User: The target is ribosomal silencing factor RsfS from Alloprevotella tannerae, and the binder is an antibody Fv. What site does it cover?

Target sequence: MNSTPEIVNTIVQGMQEKKAFDVTIVDLRKIDTAPAEYFVLCNAGSPQQVEAVAGSVSDETRKALNERPAAAAGLDNAQWVAMDYGTVMVHIFLPEMREFYALESLWEDAEIKEIPNQD

Starting design: VH: QVQLVQSGAEVKKPGSSVKVSCKASGYTFRGYSISWVRQAPGQGLEYLGIIIIIFDETNYNEKFKGRVTITADKSTSTAYMELSSLRSEDTAVYYCARDPPFMIHYLDGFDVWGQGTMVTVSS VL: DVVMTQSPLSLPVTLGQPASISCRSSQSIKPSFLYNSLYWFQQRPGQSPRRLIYKISNRDSGVPDRFSGSGSGTDFTLKISRVEAEDVGVYYCMQDTEGPPTFGQGTKLEIK

Expert: The modelled site is largely hydrophobic, spanning target strand residues such as Trp80, Met89 and His91, nearby loops, and a helical patch around Phe100 and Tyr101. Every structure and binding outcome here is computed, not measured. HC and LC mark the binder's heavy and light chains, and numbering is sequential along each chain.

User: Does HC F55S+F102S weaken the hold on the target?

Expert: Yes, the predicted hold is reduced. In the start, HC Phe55 in CDR-H2 rests against target Gln79, and HC Phe102 in CDR-H3 against target Ala73 and Trp80. The serines probably offer too little nonpolar surface, but this design has no reliable pose, and neither change can be blamed alone. The start remains the incumbent.

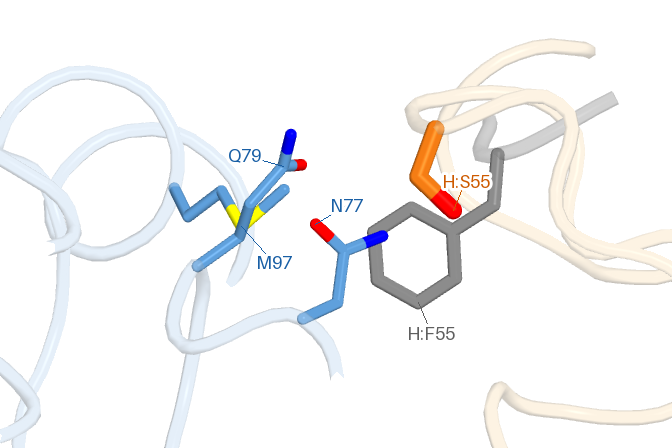
HC F55S near target Asn77, Gln79 and Met97, with the old side chain gray, the new one orange and target residues blue. Only one of the repeated predictions is pictured each time, with dashes for its possible hydrogen bonds; the text follows the consensus of the predictions, so the two can differ.

User: Is HC Y106G worth synthesizing for tighter binding?

Expert: No, it is predicted to bind worse. HC Tyr106 in CDR-H3 lies against target Pro35 and Phe39 and hydrogen-bonds to His91. Glycine removes both ring and hydroxyl, which may be why no convincing complex emerges.

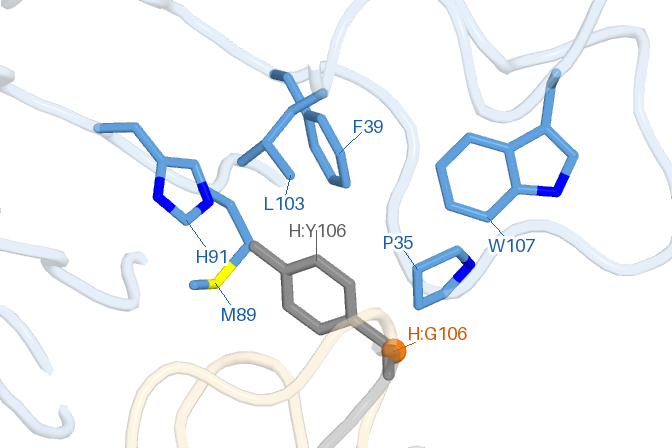
HC Y106G, overlaid on the earlier pose, near target Pro35, Phe39 and His91.

User: Is binding impaired by HC P101W?

Expert: Yes, predicted binding is impaired. HC Pro101 in CDR-H3 meets target Trp80 and Tyr101. Tryptophan may crowd those rings or alter the loop's shape, though its placement is uncertain.

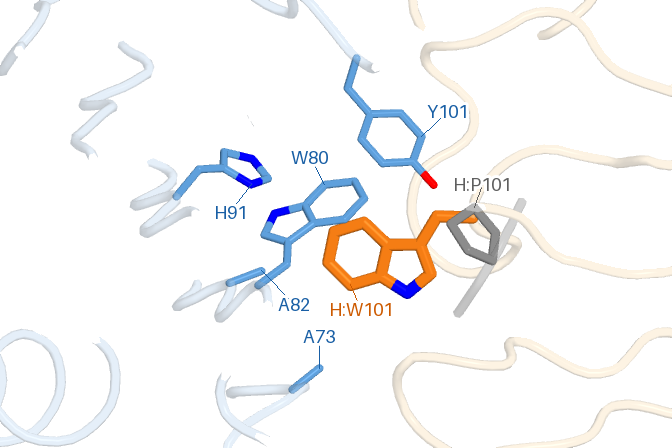
HC P101W near target Trp80, His91 and Tyr101.

User: Would you expect HC P101N+F102V to help engagement?

Expert: No, it is expected to hinder engagement. Both original residues touch target Trp80, and their replacements cannot be placed reliably. Losing proline's rigid, nonpolar ring would fit this result and the previous one, but valine may also contribute.

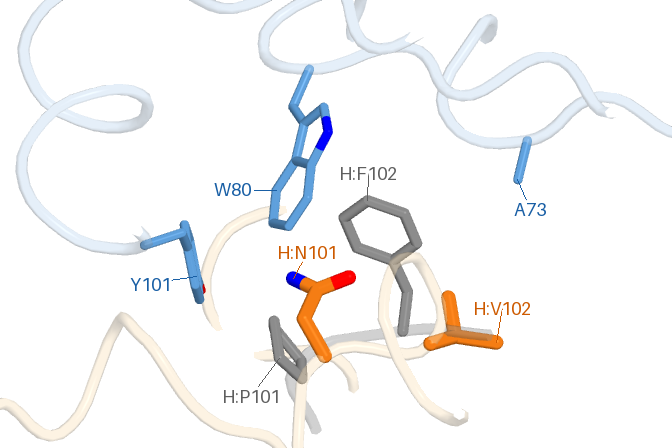
HC P101N+F102V near target Ala73, Trp80 and Tyr101.

User: Is HC Y106F+L107E a gain or a loss?

Expert: A predicted loss, with no dependable pose. Phenylalanine lacks the hydroxyl for bonding to target His91, while glutamate puts a charge where HC Leu107 meets target Leu103 and Leu106. Either could be costly.

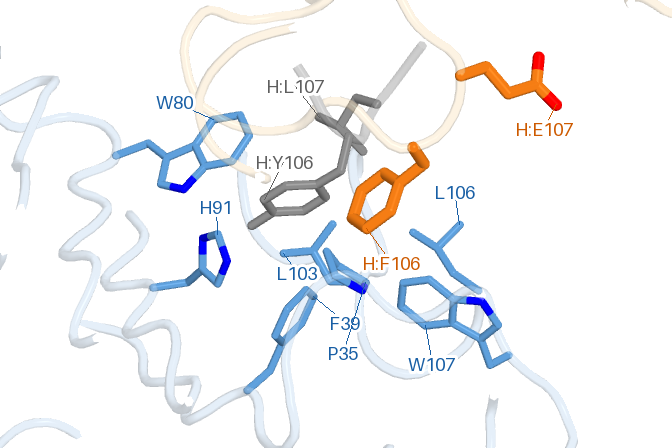
HC Y106F+L107E near target His91, Leu103 and Leu106.

User: Does HC R30N+F102P+I104F loosen the hold?

Expert: Yes, the modelled hold weakens. HC Arg30 in CDR-H1 leans on target Phe100, while HC Phe102 and Ile104 in CDR-H3 both touch target Trp80. Without a trustworthy new pose, the contacts cannot say which change hurts.

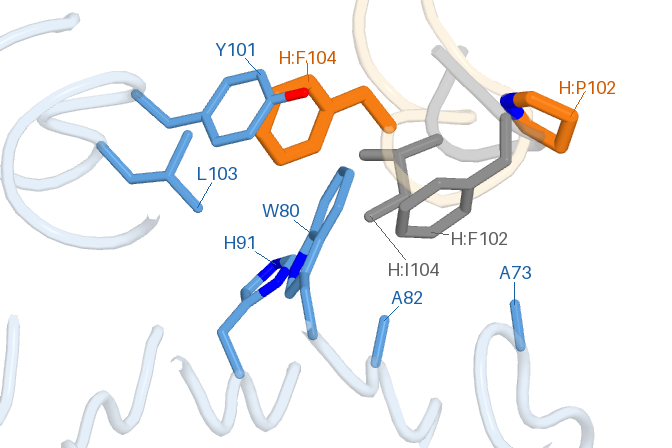
HC I104F+F102P near target Ala73, Trp80 and Tyr101.

User: Is HC F55Y+Y106D + LC F33N worth making?

Expert: No, its predicted binding is worse, and its pose is unresolved. HC position 55 stays aromatic, but aspartate replaces the ring beside target Pro35 and Phe39. Asparagine also replaces LC Phe33, which reaches from CDR-L1 to target Pro35, Ala36 and Met89. Losing HC Tyr106 plausibly contributes, as it did alone. The start is still the incumbent.

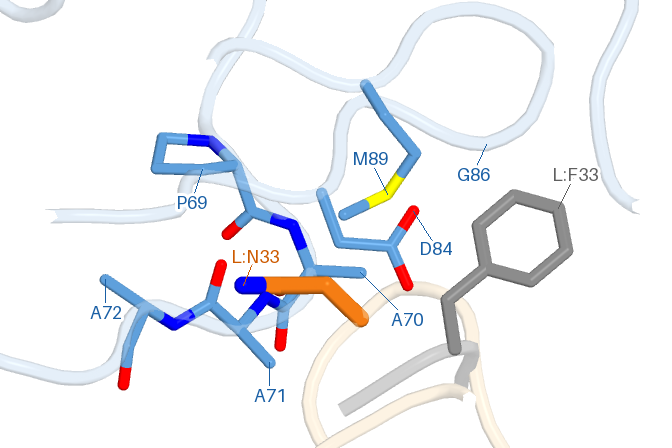
LC F33N, overlaid on the earlier pose, near target Asp84, Gly86 and Met89.

User: Is binding impaired by HC G31K + LC S32T+F33L?

Expert: Not at all; predicted binding is greatly enhanced, and this design becomes the incumbent. In CDR-H1, HC Lys31 keeps glycine's backbone hydrogen bond to target Tyr101, adds one to the Phe100 backbone, and lies against both residues.

LC Thr32 retains serine's hydrogen bond to target Asp84 and, with an extra methyl, reaches Ala70 and Ala71. LC Leu33 keeps target Ala36 and Met89, trading Pro35 for Gly86 and Asp84, to which its backbone hydrogen-bonds.

Elsewhere, HC Ile54, Phe55 and Met103 gain contact with target Phe100, Trp80 and Ala82 respectively, while HC Pro101 loses target Tyr101. The fit seems closer on both chains, but no single change earns the credit.

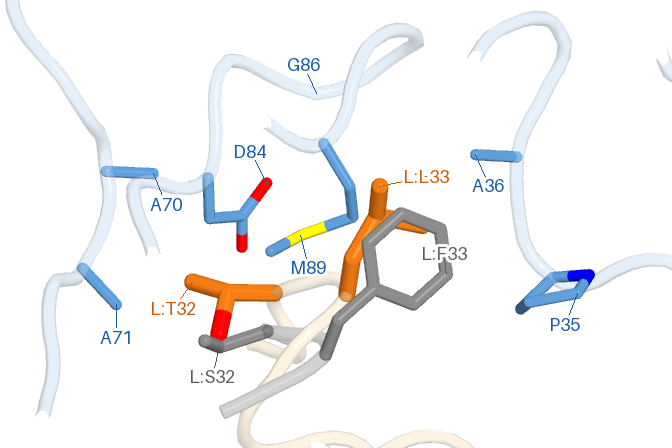
LC S32T+F33L near target Ala70, Ala71, Asp84 and Met89.

User: Should HC F102I+Y106M + LC L33T help engagement?

Expert: No, it is expected to hinder engagement severely. HC Phe102 only grazes target Ala73 in the incumbent, and isoleucine makes no steady contact. HC Met106 merely brushes target Met89, giving up tyrosine's broad packing and His91 hydrogen bond. LC Thr33 only skims target Asp84 and Gly86, and HC Lys31 loses its bond to target Tyr101. The missing tyrosine is a likely cause, though not an isolated one.

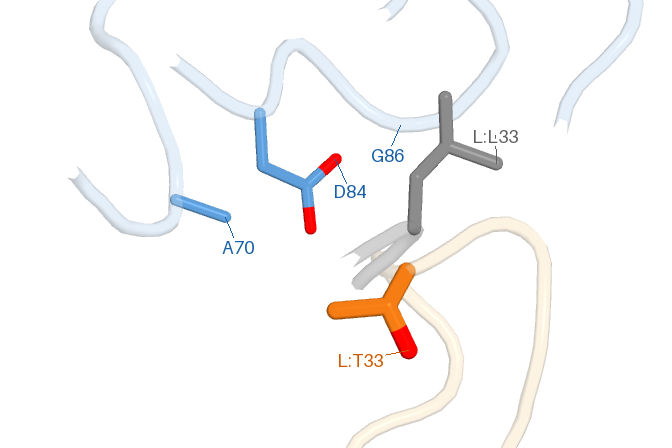
LC L33T near target Ala70, Asp84 and Gly86, with the old binder overlaid on the new pose.

User: Is HC R30L a gain or a loss?

Expert: A predicted gain, so it joins the incumbent. Leucine, like arginine, rests on target Phe100 and bonds through its backbone to Tyr101. These unchanged contacts don't explain the result, though an uncharged side chain may suit that aromatic patch better.

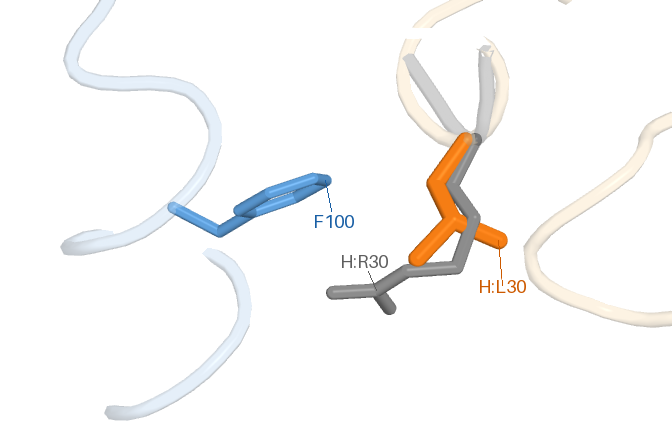
HC R30L beside target Phe100.

User: Does HC K31I+E57L weaken the hold?

Expert: Yes, the predicted hold falls sharply, leaving no credible pose. Isoleucine's side chain cannot reproduce lysine's hydrogen bond to the target Phe100 backbone. Nor can leucine replace the bond from HC Glu57 in CDR-H2 to target Asn77. Either polar contact could matter.

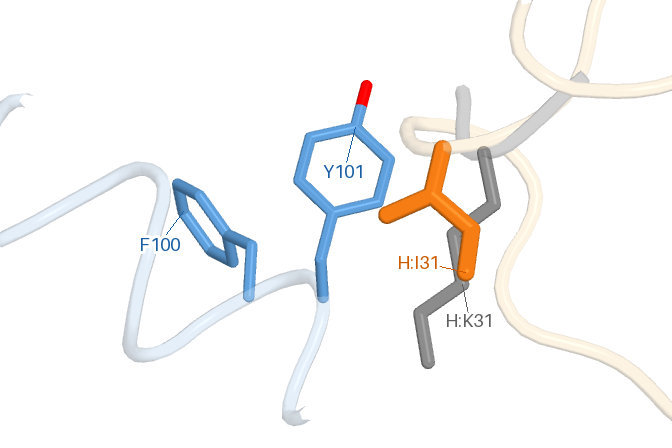
HC K31I beside target Phe100 and Tyr101.

User: Is LC L33H worth synthesizing?

Expert: No, it is predicted to bind far worse. Histidine keeps the backbone bond to target Asp84 and adds hydrogen bonds to the Pro35 and Gly86 backbones, but loses leucine's packing against Ala36, Gly86 and Met89. HC Lys31 also loses its bond to target Tyr101, and HC Phe55 its contact with target Trp80. The added bonds apparently cannot offset a poorer fit.

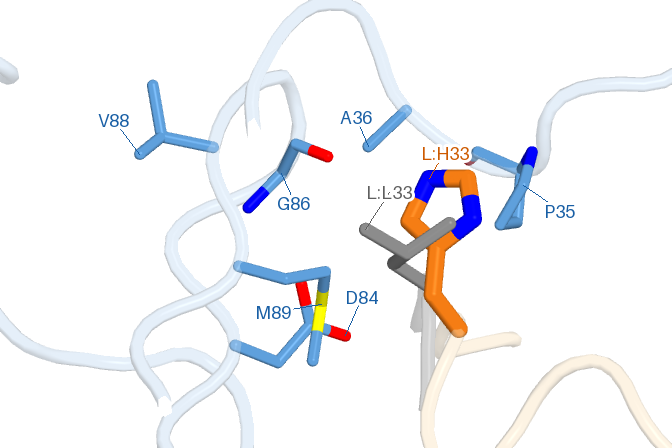
LC L33H near target Pro35, Asp84, Gly86 and Met89.

User: Is binding impaired by HC L30F+I54Y?

Expert: Yes, heavily, in the prediction. HC Phe30 still touches target Phe100 but loses the backbone bond to Tyr101. In CDR-H2, HC Tyr54 keeps isoleucine's contacts with target Met97 and Phe100 and adds a hydrogen bond to Glu96. HC Ile104 also loses target Tyr101, suggesting that the added bulk shifts the binder against this helical patch.

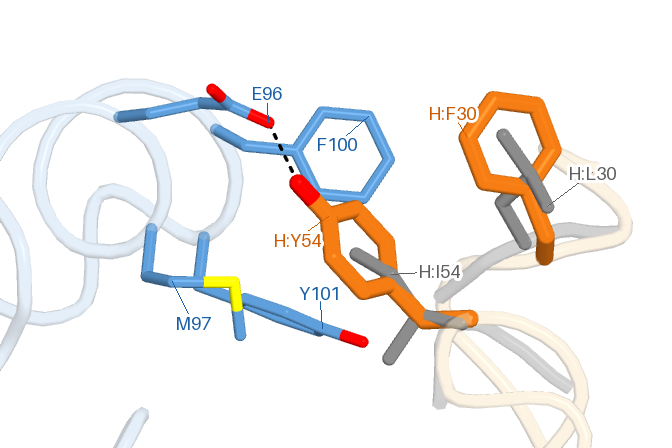
HC L30F+I54Y near target Glu96, Met97, Phe100 and Tyr101.

User: Would you expect HC F102P + LC L33T to help?

Expert: Yes, it is predicted to help, and it becomes the incumbent. HC Pro102, like phenylalanine, only grazes target Ala73, so any effect may come through loop shape. LC Thr33 keeps target Gly86, Met89 and the backbone bond to Asp84. It trades packing against Ala36 and Asp84 for Pro35, and hydrogen-bonds to the Gly86 backbone. Unlike histidine, it adds a polar contact without leaving Met89.

Neither change is tested alone, and each appears earlier in a losing design, so the surrounding changes evidently matter.

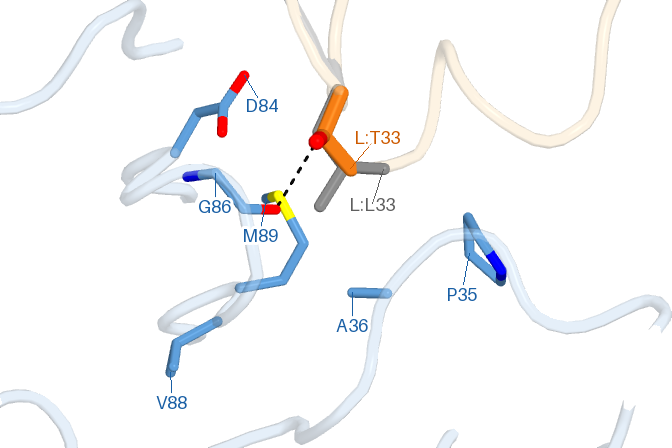
LC L33T near target Pro35, Asp84, Gly86 and Met89.

User: Which design is best overall?

Expert: This incumbent, carrying HC R30L+G31K+F102P + LC S32T+F33T. Its predicted binding is far better than the start's, and its interface is confidently modelled.

Final design: VH: QVQLVQSGAEVKKPGSSVKVSCKASGYTFLKYSISWVRQAPGQGLEYLGIIIIIFDETNYNEKFKGRVTITADKSTSTAYMELSSLRSEDTAVYYCARDPPPMIHYLDGFDVWGQGTMVTVSS VL: DVVMTQSPLSLPVTLGQPASISCRSSQSIKPTTLYNSLYWFQQRPGQSPRRLIYKISNRDSGVPDRFSGSGSGTDFTLKISRVEAEDVGVYYCMQDTEGPPTFGQGTKLEIK

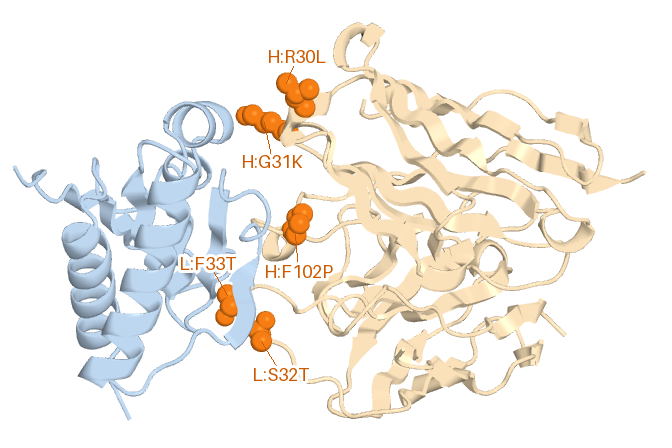
The final complex, with the target pale blue, the binder pale orange and side chains that differ from the start as orange spheres.

User: What does this target want from a binder?

Expert: Around target Phe100 and Tyr101, the predictions favor leucine at HC position 30 and lysine at 31, combining aliphatic packing with hydrogen bonds, alongside HC Ile54. In CDR-H3, they favor keeping compact Pro101 and nonpolar Met103 and Ile104 against target Trp80. HC Tyr106 supplies a ring for target Pro35, Phe39 and Met89 and a hydrogen bond to His91; every design replacing it fares worse. HC position 102 need not be aromatic.

Around target Asp84 and Met89, they favor LC Thr32 and threonine or leucine at LC position 33, with LC Leu34 retained.

They disfavor tryptophan at HC position 101 and histidine at LC position 33. From combined changes only, they also argue against paired aromatics at HC positions 30 and 54, a negative charge facing target Leu103 and Leu106, and making both HC Lys31 and Glu57 nonpolar. Extra hydrogen bonds appear useful only when the surrounding packing and backbone bonds largely survive.